# Side-chain substitutions in a minibinder against FliW

The target is the flagellar assembly factor FliW from Synergistaceae.

Target sequence: MRTVETARFGSLEIQEDAVIRFPKGLPAFEEHREWVFVGEDDNPFKWFQSLLDGEVALPVCSPRFVDPNYQVRVSAEGLPLPGGAKEEDFTLVVVLTIPPNAPWSMTANLQAPILVDHVNRTGIQVLLPEEDYGVRHPVFPPDPGAGGPVSLLRPGPGASSGKQGEAR

Starting minibinder sequence: GSLKLSEEDREILKKFVKRKFERLGKENPGFLEAYDELLKLIKDDYGWIALQVIFAIYPDFNPEETAEMFEKIMRL

Structure prediction before any mutation:
Amino acid sequence: MRTVETARFGSLEIQEDAVIRFPKGLPAFEEHREWVFVGEDDNPFKWFQSLLDGEVALPVCSPRFVDPNYQVRVSAEGLPLPGGAKEEDFTLVVVLTIPPNAPWSMTANLQAPILVDHVNRTGIQVLLPEEDYGVRHPVFPPDPGAGGPVSLLRPGPGASSGKQGEAR
Amino acid sequence: GSLKLSEEDREILKKFVKRKFERLGKENPGFLEAYDELLKLIKDDYGWIALQVIFAIYPDFNPEETAEMFEKIMRL
Repeated sequence: MRTVETARFGSLEIQEDAVIRFPKGLPAFEEHREWVFVGEDDNPFKWFQSLLDGEVALPVCSPRFVDPNYQVRVSAEGLPLPGGAKEEDFTLVVVLTIPPNAPWSMTANLQAPILVDHVNRTGIQVLLPEEDYGVRHPVFPPDPGAGGPVSLLRPGPGASSGKQGEAR
Repeated sequence: GSLKLSEEDREILKKFVKRKFERLGKENPGFLEAYDELLKLIKDDYGWIALQVIFAIYPDFNPEETAEMFEKIMRL
């Protein structure tokens, strides 16, 4: 067990078997090779906390929660995972972008899942084909008033009165 | 991008949210009041999902911050 001081969670006590090792780090965080999930096991939304730098934590979610048909296709030759591992052999998370002044517009980067081998406690971030998945997948619909009984609320900027699907 | 839960998954999520408010309410009874008020505002599956997000992303929010963030996400 180790104690890590974090900006977001204060002092965390971490069991060593909770540590996820990234031999190559993450893109933009290549020196950060040890990470831990912070959150409840039964919640698809979590934080991914760096153990190198307590100021670094990434909000993440299960990609199938925002896209139920999400699939990671890999060949044994194309991924560093042993033996042509399938997505069922690992935990998948994707990084969220949450604008502080517009949280309704949060997005998930479905193009770059983090794959965690839950037997060996190792991980890697991979880049999927751009034609399959985008980097700014909306988590919530862009217009909360579109076509529902709860459309009693104010329309978004530039919206026509009471219509469906107004763009943001 | 429309998200729909099966009826079974919806009931599981509703129970998760309720139990979370009850656990938080043990230390701060304001969460029980917030649950009663927020329940009136939930009209679709995105309302339940918003609460799940808030509990995960902003775990230290008090009842007022929780309600304010819910209203922001749902644009109420």

All structures and changes in binding described here are computational predictions, and none has been measured in the laboratory.

## 1. K20Q and K43I

Each mutant is built on, and compared with, the template: the best design so far, initially the starting sequence. This one carries K20Q and K43I. Binder K20, in helix 1, forms a salt bridge with target E40, while binder K43 lies in a loop without steady target contact.

Predicted binding is greatly reduced, and the template is kept. The mutant cannot be placed on FliW with confidence. Glutamine lacks the charge for the salt bridge, and isoleucine puts a hydrophobic group in a loop that may prefer a polar one, but their effects cannot be separated.

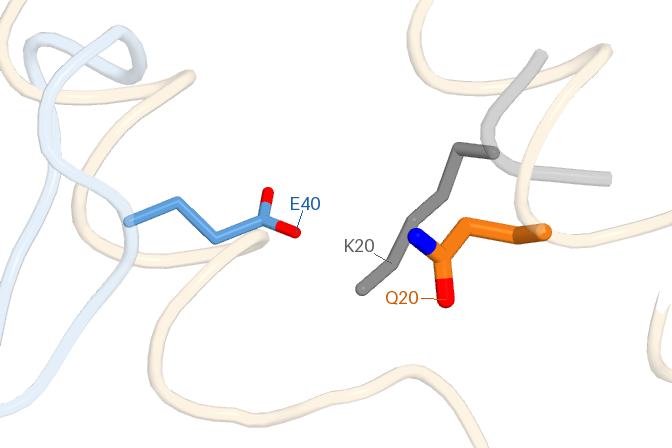
K20Q near target E40, with the mutant laid onto the template's pose; in the close-ups, the old side chain is gray, the new one orange and target residues blue. Each close-up shows one of several predicted models, with close polar atoms joined by dashes; a bond that most other predictions lack is treated as absent in the text.

## 2. I49S and I73P

Two binder isoleucines are replaced through I49S and I73P. In helix 3, I49 rests against target F140, and in helix 4, I73 touches both F140 and P103.

The mutant ranks far lower than the template and is discarded. No reliable pose emerges. Serine offers little nonpolar surface to an aromatic ring, and proline interrupts helical hydrogen bonding, so either substitution could undermine the surface that meets F140.

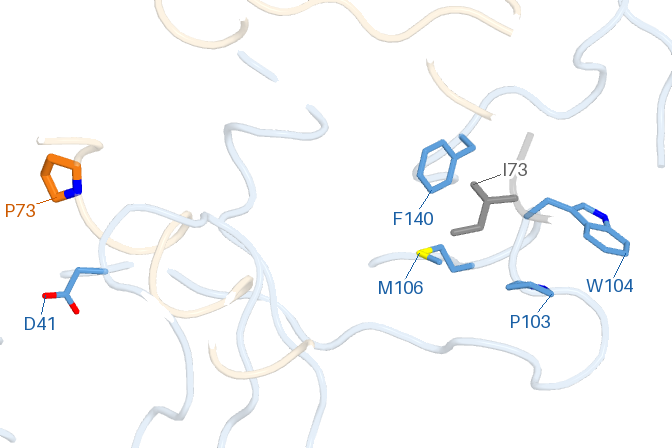
I73P laid onto the template's pose, with target P103, W104, M106 and F140 among the residues drawn.

## 3. F16H and L76E

This mutant combines F16H in helix 1 with L76E at the C-terminus. Binder F16 lies against the target loop residues D42 and N43, whereas L76 has no lasting contact with FliW.

The predicted effect is strongly positive, and the mutant becomes the template. H16 retains the contacts with D42 and N43 and adds hydrogen bonds to target E40 and D42. E76 remains free of steady contacts. Elsewhere, binder L3, D9 and L13 now reach target V66, R64 and P44, respectively. Binder Q52 leaves P44, and R75 loses its hydrogen bonds to the backbone of target P141 and P142.

Histidine preserves a flat ring while supplying nitrogens suited to an acidic loop. This is a plausible source of the gain, although the pair alone cannot establish it.

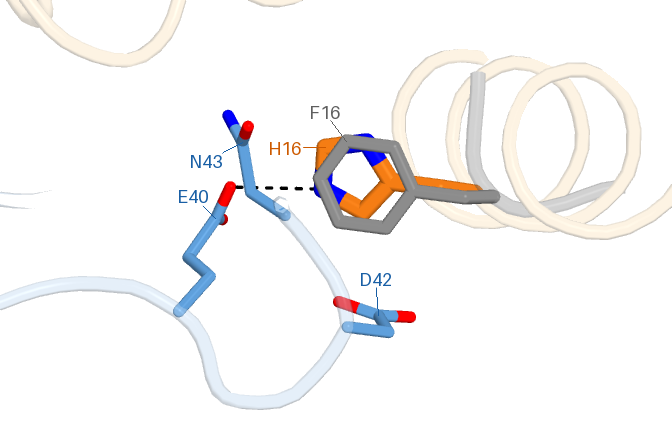
F16H beside target E40, D42 and N43, with the old binder laid onto the new pose.

## 4. H16F

H16F restores the original phenylalanine and leaves E76 in place. In the template, binder H16 hydrogen-bonds to target E40 and D42 and sits against D42 and N43.

Predicted affinity falls sharply, so H16 stays. The binding mode becomes uncertain. This reversion isolates position 16 and shows that E76 cannot sustain the gain without histidine. The likely reason is that a phenyl ring occupies similar space but donates no hydrogen bonds to the carboxylates.

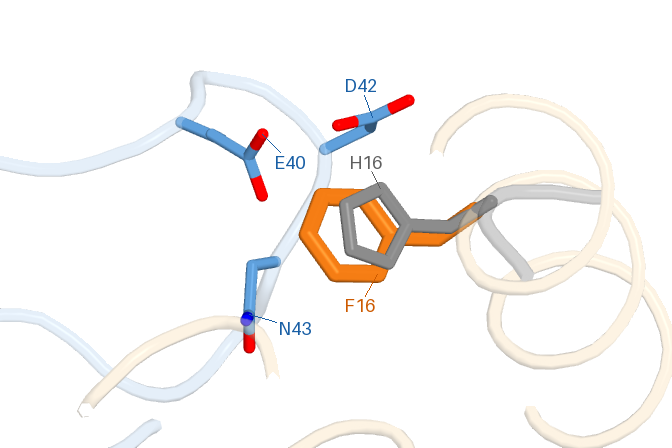
H16F laid onto the template's pose beside target E40, D42 and N43.

## 5. A50Q

A50Q lengthens a side chain in binder helix 3, where the alanine methyl group touches target F140.

The mutant scores far below the template and is not carried forward. It yields no dependable complex. Alanine probably allows the helix to approach F140 closely, leaving too little room for a longer, polar side chain.

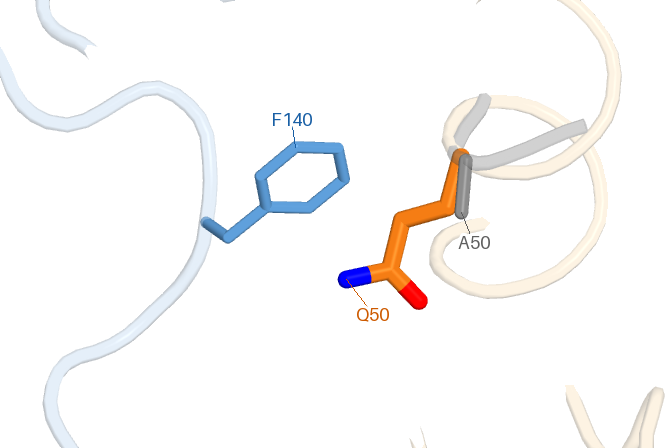
A50Q laid onto the template's pose next to target F140.

## 6. R75Q

Near the end of helix 4, binder R75 lies against target W104 and D143. R75Q replaces it with a shorter, neutral residue.

The predicted effect is strongly negative, and the template stands. Q75 makes no steady target contact, the binder shifts, and binder V53 loses touch with target F140. Arginine's long, positively charged side chain suits a site with both an aromatic ring and a carboxylate, and may help hold this end of the binder in position.

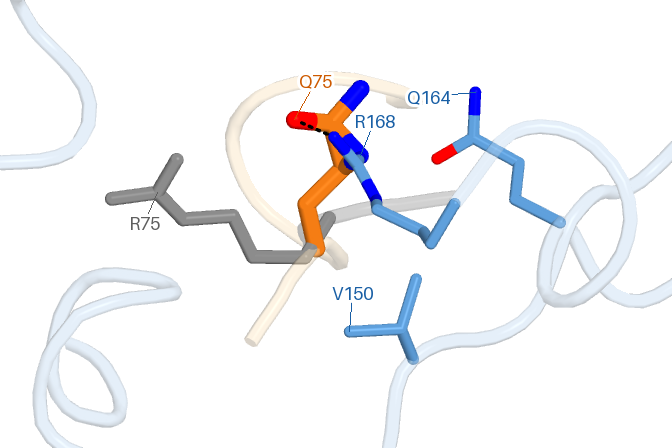
R75Q with target V150, Q164 and R168, the old binder laid onto the new pose.

## 7. A56M

A56M alters binder helix 3 where it meets a target strand. A56 touches target F45 and forms a backbone hydrogen bond with W47.

Predicted binding is improved, and this mutant becomes the template. M56 preserves the hydrogen bond and extends across target F45, K46 and W47. The pose shifts: binder L13 reaches F45, K15 forms a salt bridge with target D42, and H16 settles against E40. The salt bridges from binder R19 to D42 and from K20 to E40 disappear, as does the contact between binder L3 and target V66.

Flexible, nonpolar methionine probably covers strand surface that alanine leaves unused, though the rearrangement may also contribute.

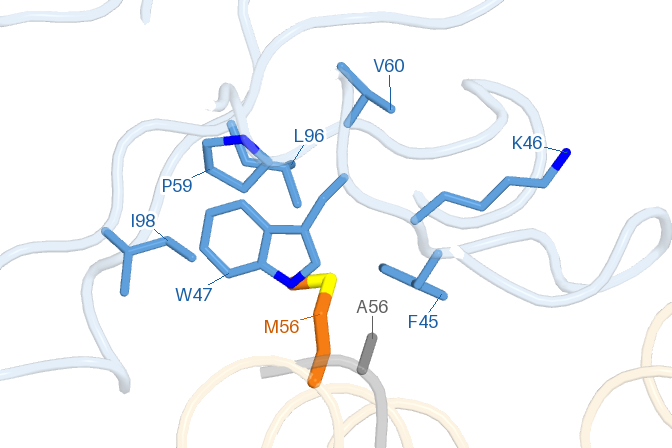
A56M with target F45, K46, W47, P59, V60, L96 and I98.

## 8. T66V

Binder T66, in helix 4, has no persistent contact with the target. T66V exchanges its hydroxyl for a methyl group.

Predicted binding is essentially unchanged, and threonine is retained. The new valine also stays clear of FliW, which is consistent with a change of similar size outside the interface having little effect.

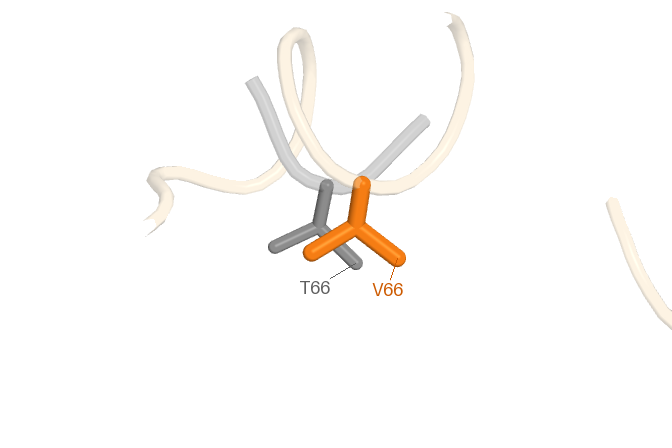
T66V, with no target residue close enough to be drawn.

## 9. R23I and I57G

R23I in helix 1 is paired with I57G in helix 3. Binder R23 forms a salt bridge with target E40, and I57 contacts target I98.

Predicted affinity drops steeply, and neither substitution is adopted. I23 has no steady partner, and G57 only grazes target R8. Binder H16 also loses hydrogen bonds to E40 and the D42 backbone, and E76 loses a contact that it makes with target W104 in the template. Glycine removes hydrophobic bulk and may loosen the helix, while isoleucine cannot pair with a carboxylate. Either could contribute.

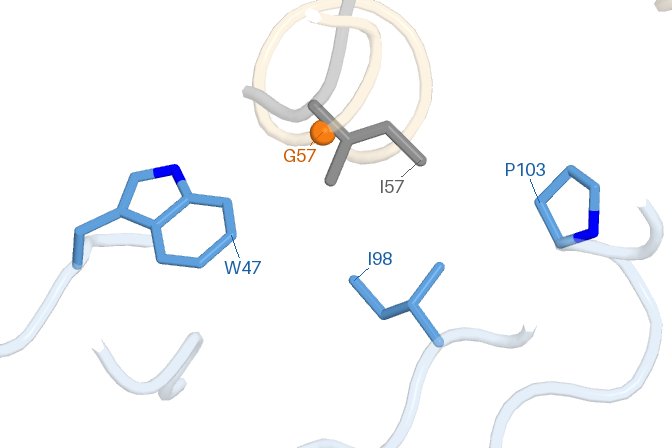
I57G with target W47, I98 and P103.

## 10. Y58E

Binder Y58, in the loop after helix 3, leans on target P103. Y58E replaces its aromatic ring with an acidic group.

This mutant ranks lower, leaving the template in place. E58 finds no steady contact. Binder R75 gains a hydrogen bond to the backbone of target P141, but E76 parts from W104. Aromatic rings stack well against proline, and glutamate probably cannot replace that interaction.

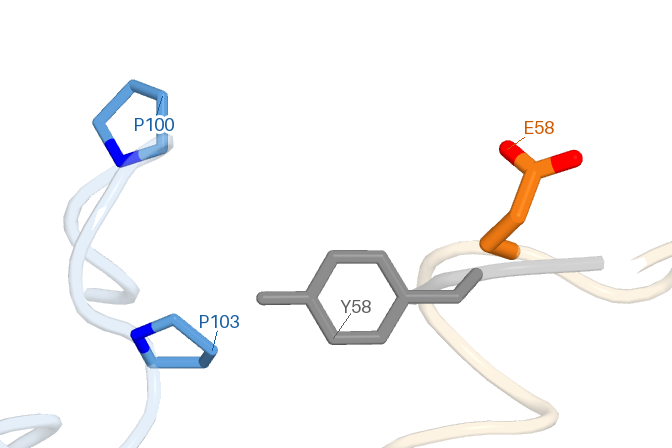
Y58E near target P100 and P103.

## 11. E76K

E76K reverses the side-chain charge of the binder's terminal residue, which lies against target W104 in the template.

The predicted effect is neutral, so E76 remains. K76 has no steady target contact, and binder H16 loses its hydrogen bond to the backbone of target D42. Neither interaction appears essential, and the tolerance of opposite charges suggests that position 76 is peripheral.

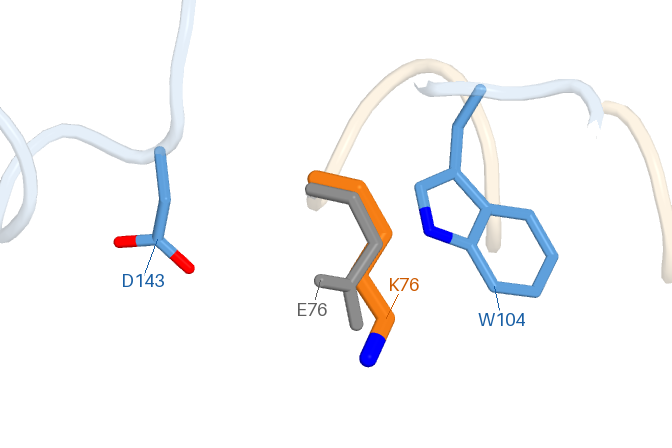
E76K near target W104 and D143.

## 12. V53A

In helix 3, binder V53 contacts target F45 and M106. V53A trims its branched side chain to a methyl group.

The mutant ranks far below the template and is set aside. A53 only brushes M106, and the pose shifts. Binder L3 regains target V66, while the H16 bond to the D42 backbone and the E76 contact with W104 are lost. Valine probably fills the space between F45 and M106, and alanine appears too small to seat the helix there.

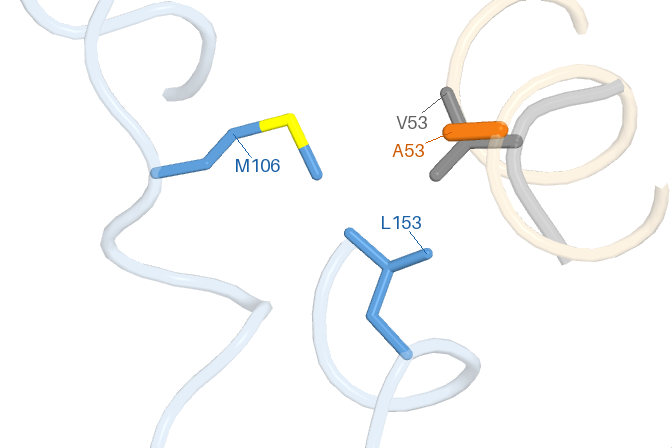
V53A with target M106 and L153, the old binder laid onto the new pose.

## 13. D9S

D9S shortens and neutralizes a side chain in helix 1. Binder D9 forms a salt bridge with R64 and touches F65, both in a target helix.

Predicted binding is much reduced, and D9 is kept. The mutant has no well-defined placement on the target. Serine can form hydrogen bonds but lacks aspartate's charge and reach, suggesting that the pairing with R64 anchors this part of the binder.

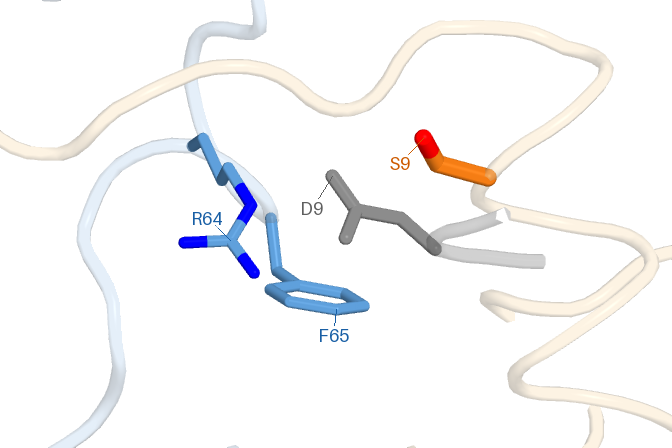
D9S laid onto the template's pose beside target R64 and F65.

## 14. Q52E

Binder Q52, in helix 3, hydrogen-bonds to target N43 and rests against F45. Q52E introduces a negative charge with little change in shape.

The mutant scores about level with the template, which is retained. E52 keeps both interactions and also lies against N43. Binder L3 gains contacts with target F65 and V66, and R75 with D143, while the H16 bond to the D42 backbone and the E76 contact with W104 lapse. Both side chains can accept a hydrogen bond at the same reach, which probably makes them interchangeable here.

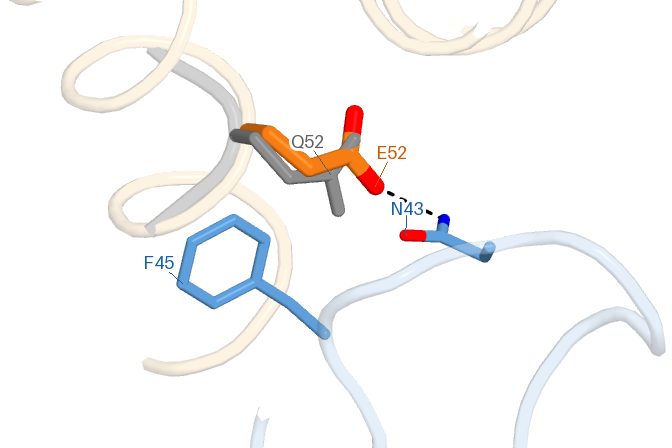
Q52E beside target N43 and F45.

## 15. L3M and R23Y

This mutant carries L3M in the N-terminal loop and R23Y in helix 1. Binder L3 touches target P68, and R23 forms a salt bridge with target E40.

Predicted affinity is about the same, and the template is unchanged. M3 contacts both V66 and P68, while Y23 has no steady partner. The R23 salt bridge may therefore be dispensable, unless methionine offsets its loss. This points toward I57G as the more damaging substitution in mutant 9, although neither pair isolates it.

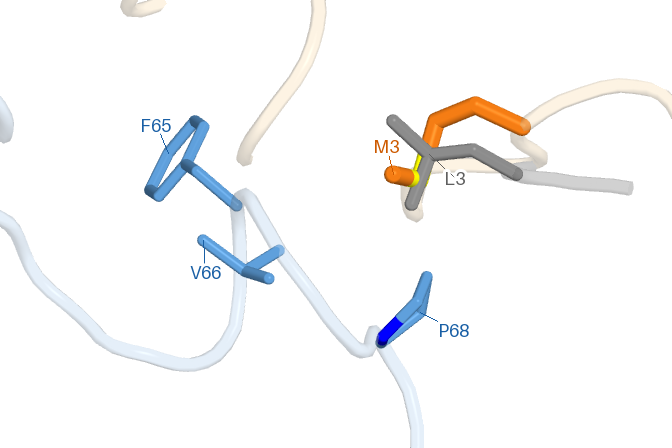
L3M with target F65, V66 and P68, the old binder laid onto the new pose.

## The best design and the preferences of FliW

The best design is mutant 7, which carries F16H, A56M and L76E. It ranks far higher than the starting design, and its interface is predicted with confidence.

Final sequence: GSLKLSEEDREILKKHVKRKFERLGKENPGFLEAYDELLKLIKDDYGWIALQVIFMIYPDFNPEETAEMFEKIMRE

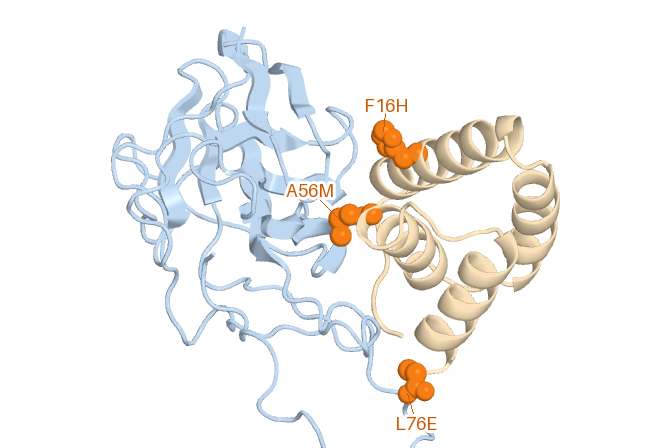
The final complex, with the target in pale blue, the binder in pale orange and side chains that differ from the start as orange spheres.

The predictions favor a hydrophobic center on binder helix 3. Position 53 needs enough bulk, as in valine, to span target F45 and M106, and position 56 benefits from a long, flexible side chain along F45, K46 and W47. Beside target F140, position 50 is best left small. Binder I49, I57 and I73 also cover nonpolar target surface, although the evidence for retaining them comes only from double mutants.

Around this center, the predictions favor histidine at binder position 16 for the acidic E40–D42 loop, aspartate at 9 for target R64, arginine at 75 near W104, and an aromatic ring at 58 against P103. Positions 52, 66 and 76 tolerate the alternatives tried, as do 3 and 23 when changed together.

The changes to avoid are shrinking V53, placing a long polar side chain at 50, neutralizing D9 or R75, and replacing Y58 with an acid. Above all, the predictions favor matching each side chain to its surroundings: added nonpolar surface helps along the target strand, whereas a purely hydrophobic ring is a poor partner for the acidic loop.